# Designing an antibody Fv against a Streptomyces helicase associated domain-containing protein

Target sequence: MRRPRGTSNWAFTRGLRAARTFWRSHPHLDVPRTYKCTADGYPLDLGRWIRERRRNPAQLNREELDALQALDMRWA

Starting Fv, numbered sequentially along each chain: VH: QVQLQQSGTELKKPGASVKISCKATGYTKRSFLMEWIKQRPGHGLEWIGEIFLYAGYTNYNENFKGKATFTANTSSNTVYMQLSSLTSEDSAVYYCARLDGKVRKKYWGQGTLVTVSA VL: DIVMTQSQKFMSTSVGDRVSVTCKASQNVGNNVAWYQEKPGQSPKTLIYSASNRLSGVPDRFTGSASGTDFTLTITNVQSEDLAEYFCQQNSGDTLTFGGGTKLEIK

A model of the two together, with the target as the first chain:
Amino acid sequence: MRRPRGTSNWAFTRGLRAARTFWRSHPHLDVPRTYKCTADGYPLDLGRWIRERRRNPAQLNREELDALQALDMRWA
Amino acid sequence: QVQLQQSGTELKKPGASVKISCKATGYTKRSFLMEWIKQRPGHGLEWIGEIFLYAGYTNYNENFKGKATFTANTSSNTVYMQLSSLTSEDSAVYYCARLDGKVRKKYWGQGTLVTVSA
Amino acid sequence: DIVMTQSQKFMSTSVGDRVSVTCKASQNVGNNVAWYQEKPGQSPKTLIYSASNRLSGVPDRFTGSASGTDFTLTITNVQSEDLAEYFCQQNSGDTLTFGGGTKLEIK
């Protein structure tokens, strides 16, 4: 498994990868509560991952915010 | 409108390396996900991998690990792919591409022809 | 990796005909399949996303469908401008894969 360069935020990168996969198949990141996926071979509740970050955008650094914006994250 | 402009044709000898650029224009977001795709006659399209302008994120097709390396210059909205240790099997057209999630359209660059010959 | 197989490399047809381009995934990909058209001298363009959703501006004679791991692009009333190579692509996995392509020739 490849480590991202620049930062050590592995937890965010794992969720971002799953979000990117969802985004490729859907025109949004409004992930249903019943959506199931895996990331790096382990279960990930992508819906909760997205909702937690949508709820607290002030907790995201600039790079994280820009990355989710690139995947058409709806904040309001 | 988003446009992807790639660098020009490359003629290389075996064992050399090459670096192909892809510049995005008309894109208003500070970050984007860019893909690279190889096309050889008779072999169709092969996804090489992607670079996301977040924390150095790259993701490579296993078949291209050690062959392809992605980098970016975020201030110019330009991504690069370097191919190392070139062989004749690396002779191909290489495309950069970006998916627009809103309109579900993949924008493709014009392609860059790389020819590797002795 | 998820292998996408287009068993027909070449197909030949006539204007007005109906043709079906098929693609089989090596494992369950849900509806996470796109179809691309590459006309001679042009970069590929998207026709279908999510197995059956036609992109805006794509003629309604192009239809995508899915049954299990079998995916089909159907072109009705084929036109001369449909001369192209057609590729499926899965986007379910961490890496993406394309089918080998199907070249459609128009008599």

All structures and binding effects here are computed predictions, not experimental measurements.

## Heavy Y54F+Y57E

Q: What does heavy Y54F+Y57E do to the starting design?

A: Predicted binding hardly changes, so the start remains the incumbent. Heavy 54 leaves a patch around target F12 and L16 for R62 and D66. Heavy E57 hydrogen-bonds to target T13 but loses the tyrosine's contacts with R17 and R20. New packing by heavy A55 may offset the losses.

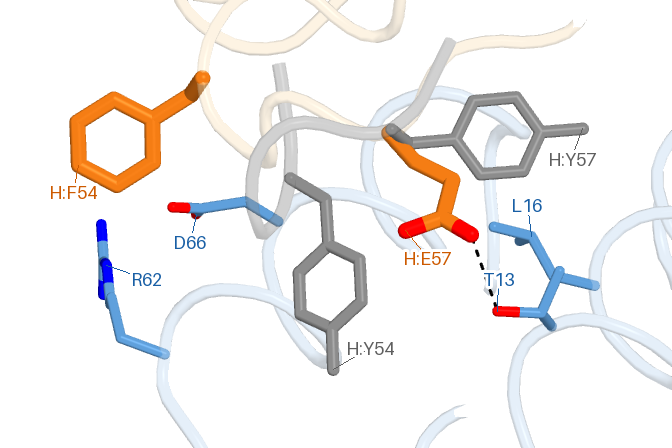
Heavy Y54F+Y57E near target T13, L16, R62 and D66 (blue), with old side chains (gray) overlaid on the new pose and new ones in orange. Each close-up shows one of several predicted models, with close polar atoms joined by dashes; the text follows the consensus of the predictions, so the two can differ.

## Heavy S31Y+L33V, light N91Q

Q: How does heavy S31Y+L33V fare with light N91Q?

A: It is a better predicted binder and becomes the incumbent. Heavy Y31 reaches beyond target D66 to Q69 and A70, as a ring can cover more helix surface than serine. The shorter heavy V33 eases off target R20, while light Q91 keeps target R24 but loses the S25 hydrogen bond. The pose shifts, and heavy E35 gains a salt bridge to target R24, so no single mutation can take the credit.

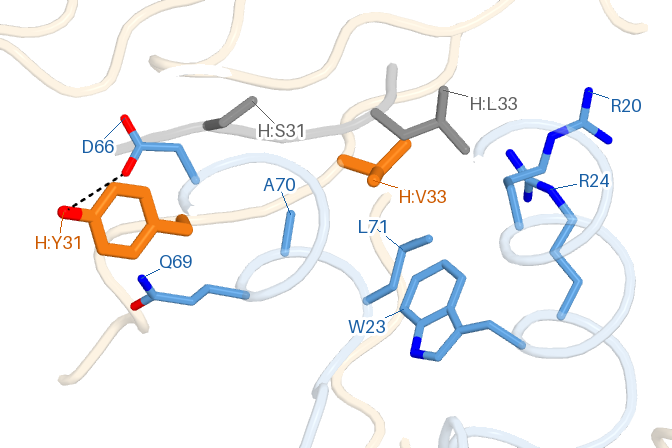
Heavy S31Y+L33V with target R20, R24, D66, Q69 and A70.

## Heavy E35K+L99P, light D94Y

Q: What follows from heavy E35K+L99P with light D94Y?

A: A far poorer predicted binder results, with no reliable placement on the target. Lysine reverses the charge that pairs with target R24, and proline may distort the loop resting on target W23. Light D94Y also replaces a residue whose backbone bonds to target R20. Any of these could contribute.

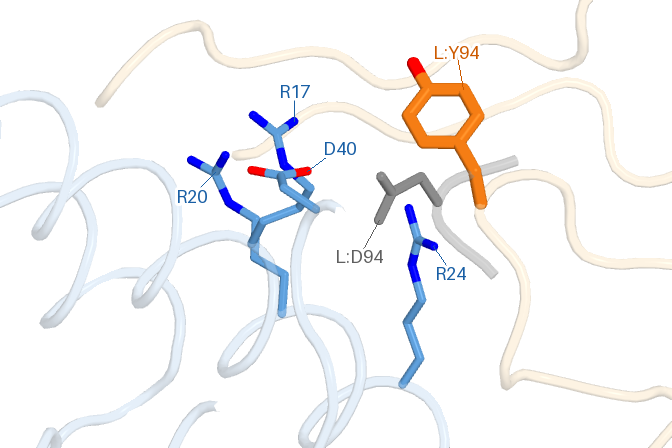
Light D94Y with target R17, R20, R24 and D40.

## Light Y49W+S50Y

Q: What is the effect of light Y49W+S50Y?

A: The variant is an equivalent predicted binder, and the incumbent stays. In the framework, light W49 only grazes target S25, whereas tyrosine lies against S25 and P27. Light Y50 preserves its S25 contact, and heavy R104 gains hydrogen bonds to the target backbone, possibly compensating.

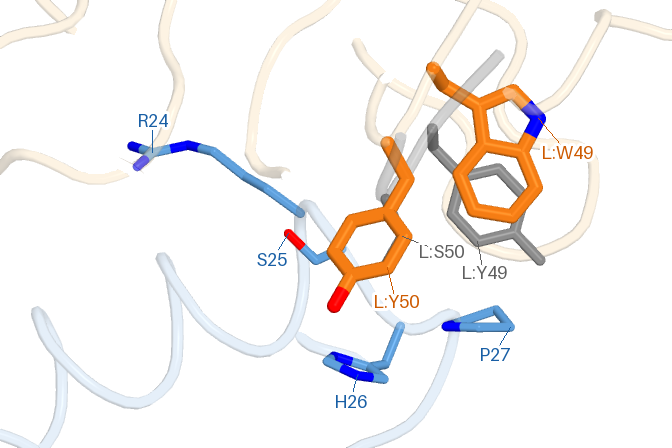
Light Y49W+S50Y beside target R24 through P27.

## Heavy F32V+F52E, light N32R

Q: How does heavy F32V+F52E with light N32R compare?

A: This is a much poorer predicted binder, and its pose is uncertain. The incumbent's heavy F52 covers hydrophobic target L16, A67, A70 and L71, where burying glutamate is probably costly. The variant also replaces light N32, which hydrogen-bonds to target S25, and heavy F32, which skims target A70.

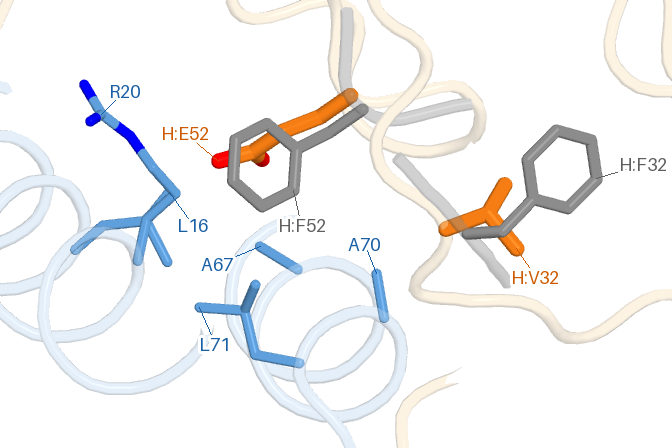
Heavy F32V+F52E, overlaid on the earlier pose, near target L16, A67, A70 and L71.

## Heavy Y31R+E50W, light S50H

Q: What happens with heavy Y31R+E50W and light S50H?

A: They make a far poorer predicted binder with no dependable pose. Tryptophan cannot replace heavy E50's salt bridges to target R20 and R24, a plausible cause. Disturbing heavy Y31 on target D66, Q69 and A70, or light S50 on target S25, may add to the cost.

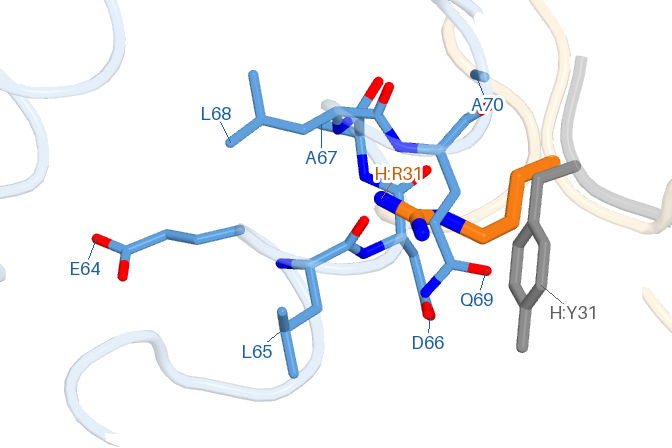
Heavy Y31R, overlaid on the earlier pose, along target E64 through A70.

## Light G30K+G93A

Q: What comes of replacing glycines through light G30K+G93A?

A: A better predicted binder emerges and takes over as incumbent. In CDR-L1, light K30 reaches the backbone of target K36 with a hydrogen bond, where glycine has no lasting contact. Light A93 loses a faint touch on target R20 and T21, and heavy K29 gains packing against target A70. Lysine's reach may help, but so may stiffer loops.

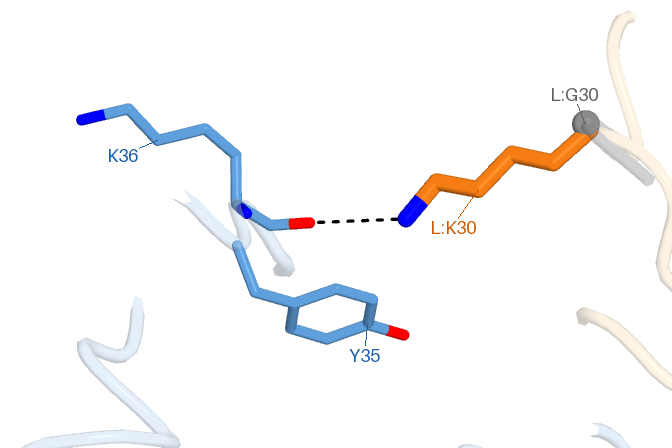
Light G30K with target Y35 and K36.

## Heavy V33L+Y57I, light K30G

Q: Where does heavy V33L+Y57I with light K30G lead?

A: It yields a poorer predicted binder. Heavy Y57 spans target F12, T13, L16, E63 and A67, while isoleucine retains only L16 and E63, suggesting that a broad ring fits better. Heavy L33 also sits more loosely on target R20, and light G30 gives up the bond to target K36.

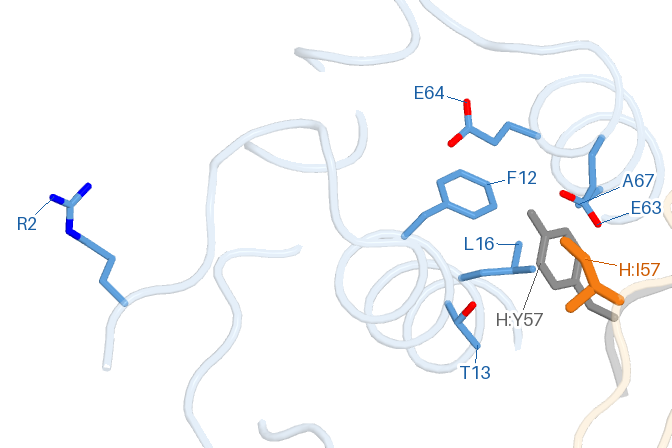
Heavy Y57I with target F12, T13, L16, E63 and A67.

## Heavy V33Y+F52R+L99Y

Q: How does heavy V33Y+F52R+L99Y perform?

A: The variant is a far poorer predicted binder and cannot be placed with confidence. Arginine would bring charge to the hydrophobic patch around target L16 and L71. The tyrosines may crowd target R20 and W23, which the smaller heavy V33 and L99 already contact.

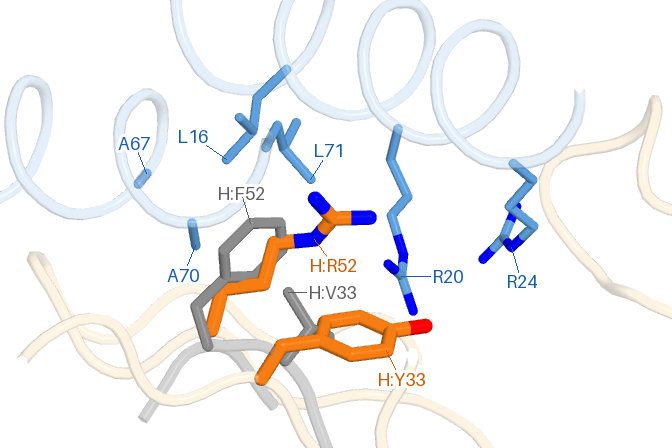
Heavy V33Y+F52R, overlaid on the earlier pose, near target L16, R20 and L71.

## Heavy L99F, light N32D+S50A

Q: Does heavy L99F with light N32D+S50A alter the prediction?

A: It is a comparable predicted binder and is not carried forward. Each replacement keeps its predecessor's role: heavy F99 lies against target W23, light D32 hydrogen-bonds to target S25, and light A50 rests on that serine. An added bond from light K30 to target Y35 brings no evident net gain.

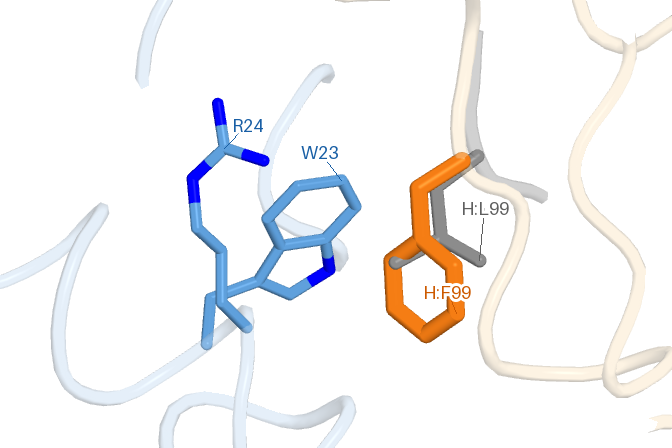
Heavy L99F with target W23 and R24.

## Heavy F32Y+F52Y+Y54H

Q: What about the ring exchanges in heavy F32Y+F52Y+Y54H?

A: Together they give a better predicted binder, the new incumbent. Heavy Y52 covers the same hydrophobic patch, heavy H54 still meets target D66, and heavy Y32 still skims target A70. Heavy K29 loses its packing on A70. These contacts do not explain the gain.

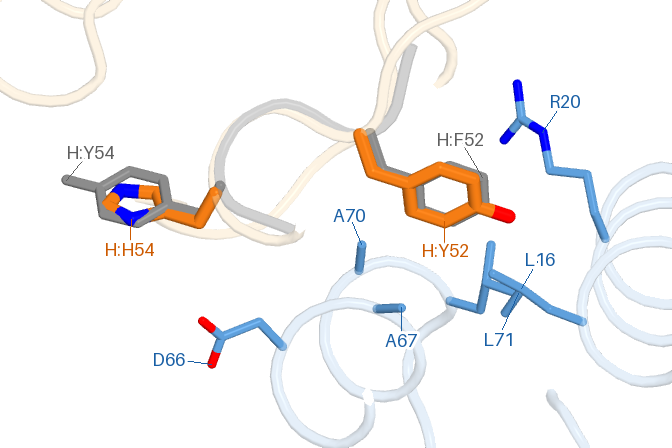
Heavy F52Y+Y54H with target L16, D66, A67, A70 and L71.

## Heavy E35W, light S50Q+Q91E

Q: What results from heavy E35W with light S50Q+Q91E?

A: The combination is a much poorer predicted binder. Heavy W35 trades a salt bridge with target R20 for packing on R24, light E91 loosens from R24, and light D94 loses its bridge to target R17. Light Q50 adds a bond to the backbone of target S25, but the lost charge pairs probably matter more.

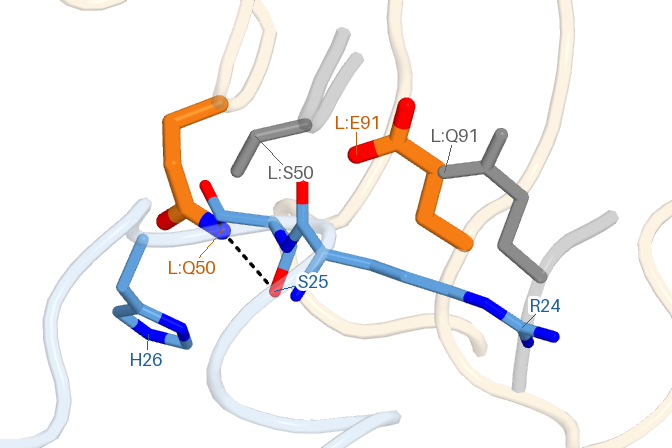
Light S50Q+Q91E with target R24, S25 and H26.

## Heavy V33L+L99R

Q: How does heavy V33L+L99R stand against the incumbent?

A: It is a poorer predicted binder. Both residues gain contact with target W23, heavy L33 by packing and heavy R99 by bonding to its backbone. However, heavy E35 loses its bridge to target R20, and light Y49 and S50 leave target S25. Extra bulk and positive charge may unsettle this arginine-rich site.

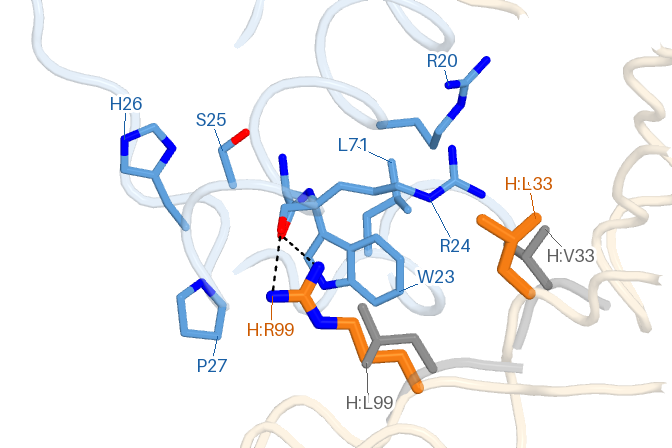
Heavy V33L+L99R with target R20, W23, R24 and S25.

## Heavy V33I+Y52H

Q: What does heavy V33I+Y52H bring?

A: A poorer predicted binder is the result. Heavy H52 keeps target L16 and A67 but loses A70 and L71, so the smaller, more polar ring may cover too little. Heavy I33 only brushes target R20, and heavy E35 switches from R20 to R24.

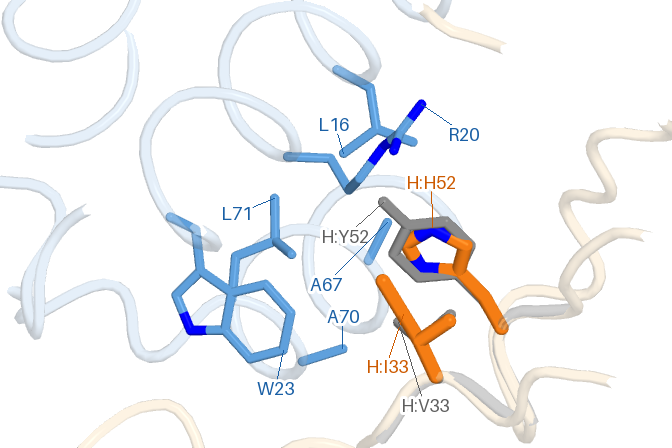
Heavy V33I+Y52H with target L16, R20, A67, A70 and L71.

## Heavy A55Q+Y57L+R104K

Q: How does heavy A55Q+Y57L+R104K turn out?

A: It is a far poorer predicted binder. Heavy Q55 loses alanine's close fit against target E63, D66 and A67, heavy L57 retains only target T13, and heavy K104 drops the bond to target R24's backbone. The pose shifts, perhaps because CDR-H2 no longer matches the helices.

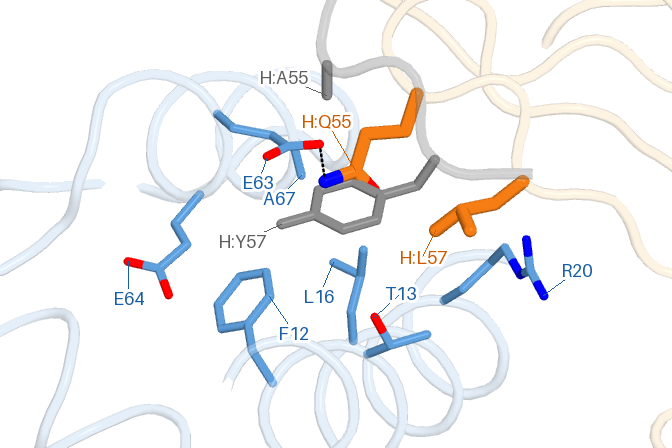
Heavy A55Q+Y57L with target F12, T13, L16, E63 and A67.

## What the predictions favor

The overall best design carries heavy S31Y+F32Y+L33V+F52Y+Y54H and light G30K+N91Q+G93A. It is a far better predicted binder than the start, with a confidently modelled interface.

Final Fv: VH: QVQLQQSGTELKKPGASVKISCKATGYTKRYYVMEWIKQRPGHGLEWIGEIYLHAGYTNYNENFKGKATFTANTSSNTVYMQLSSLTSEDSAVYYCARLDGKVRKKYWGQGTLVTVSA VL: DIVMTQSQKFMSTSVGDRVSVTCKASQNVKNNVAWYQEKPGQSPKTLIYSASNRLSGVPDRFTGSASGTDFTLTITNVQSEDLAEYFCQQQSADTLTFGGGTKLEIK

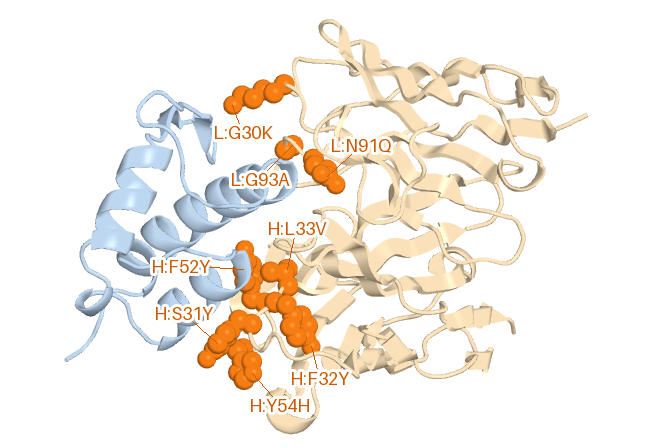
The final complex, with the target pale blue, the binder pale orange and mutated side chains as orange spheres.

Because mutations come in groups, preferences at single positions are inferences. The predictions favor acids at heavy 35 and 50 facing target R20 and R24, and at light 94 facing target R17. They favor broad rings over the target helices: tyrosine at heavy 31 and 57, and tyrosine or phenylalanine at heavy 52. Heavy V33 and A55 appear best kept small, with leucine or phenylalanine at heavy 99 against target W23 and heavy R104 reaching the target backbone.

Around target S25, light 32 accepts asparagine or aspartate, and light 50 tolerates varied sizes. Light K30 and A93 are favored as a pair, though neither holds a steady contact in the final model. The predictions argue against charge at heavy 52, extra bulk at heavy 33, aliphatic replacements for heavy Y57, and removing the acids that meet the target's arginines.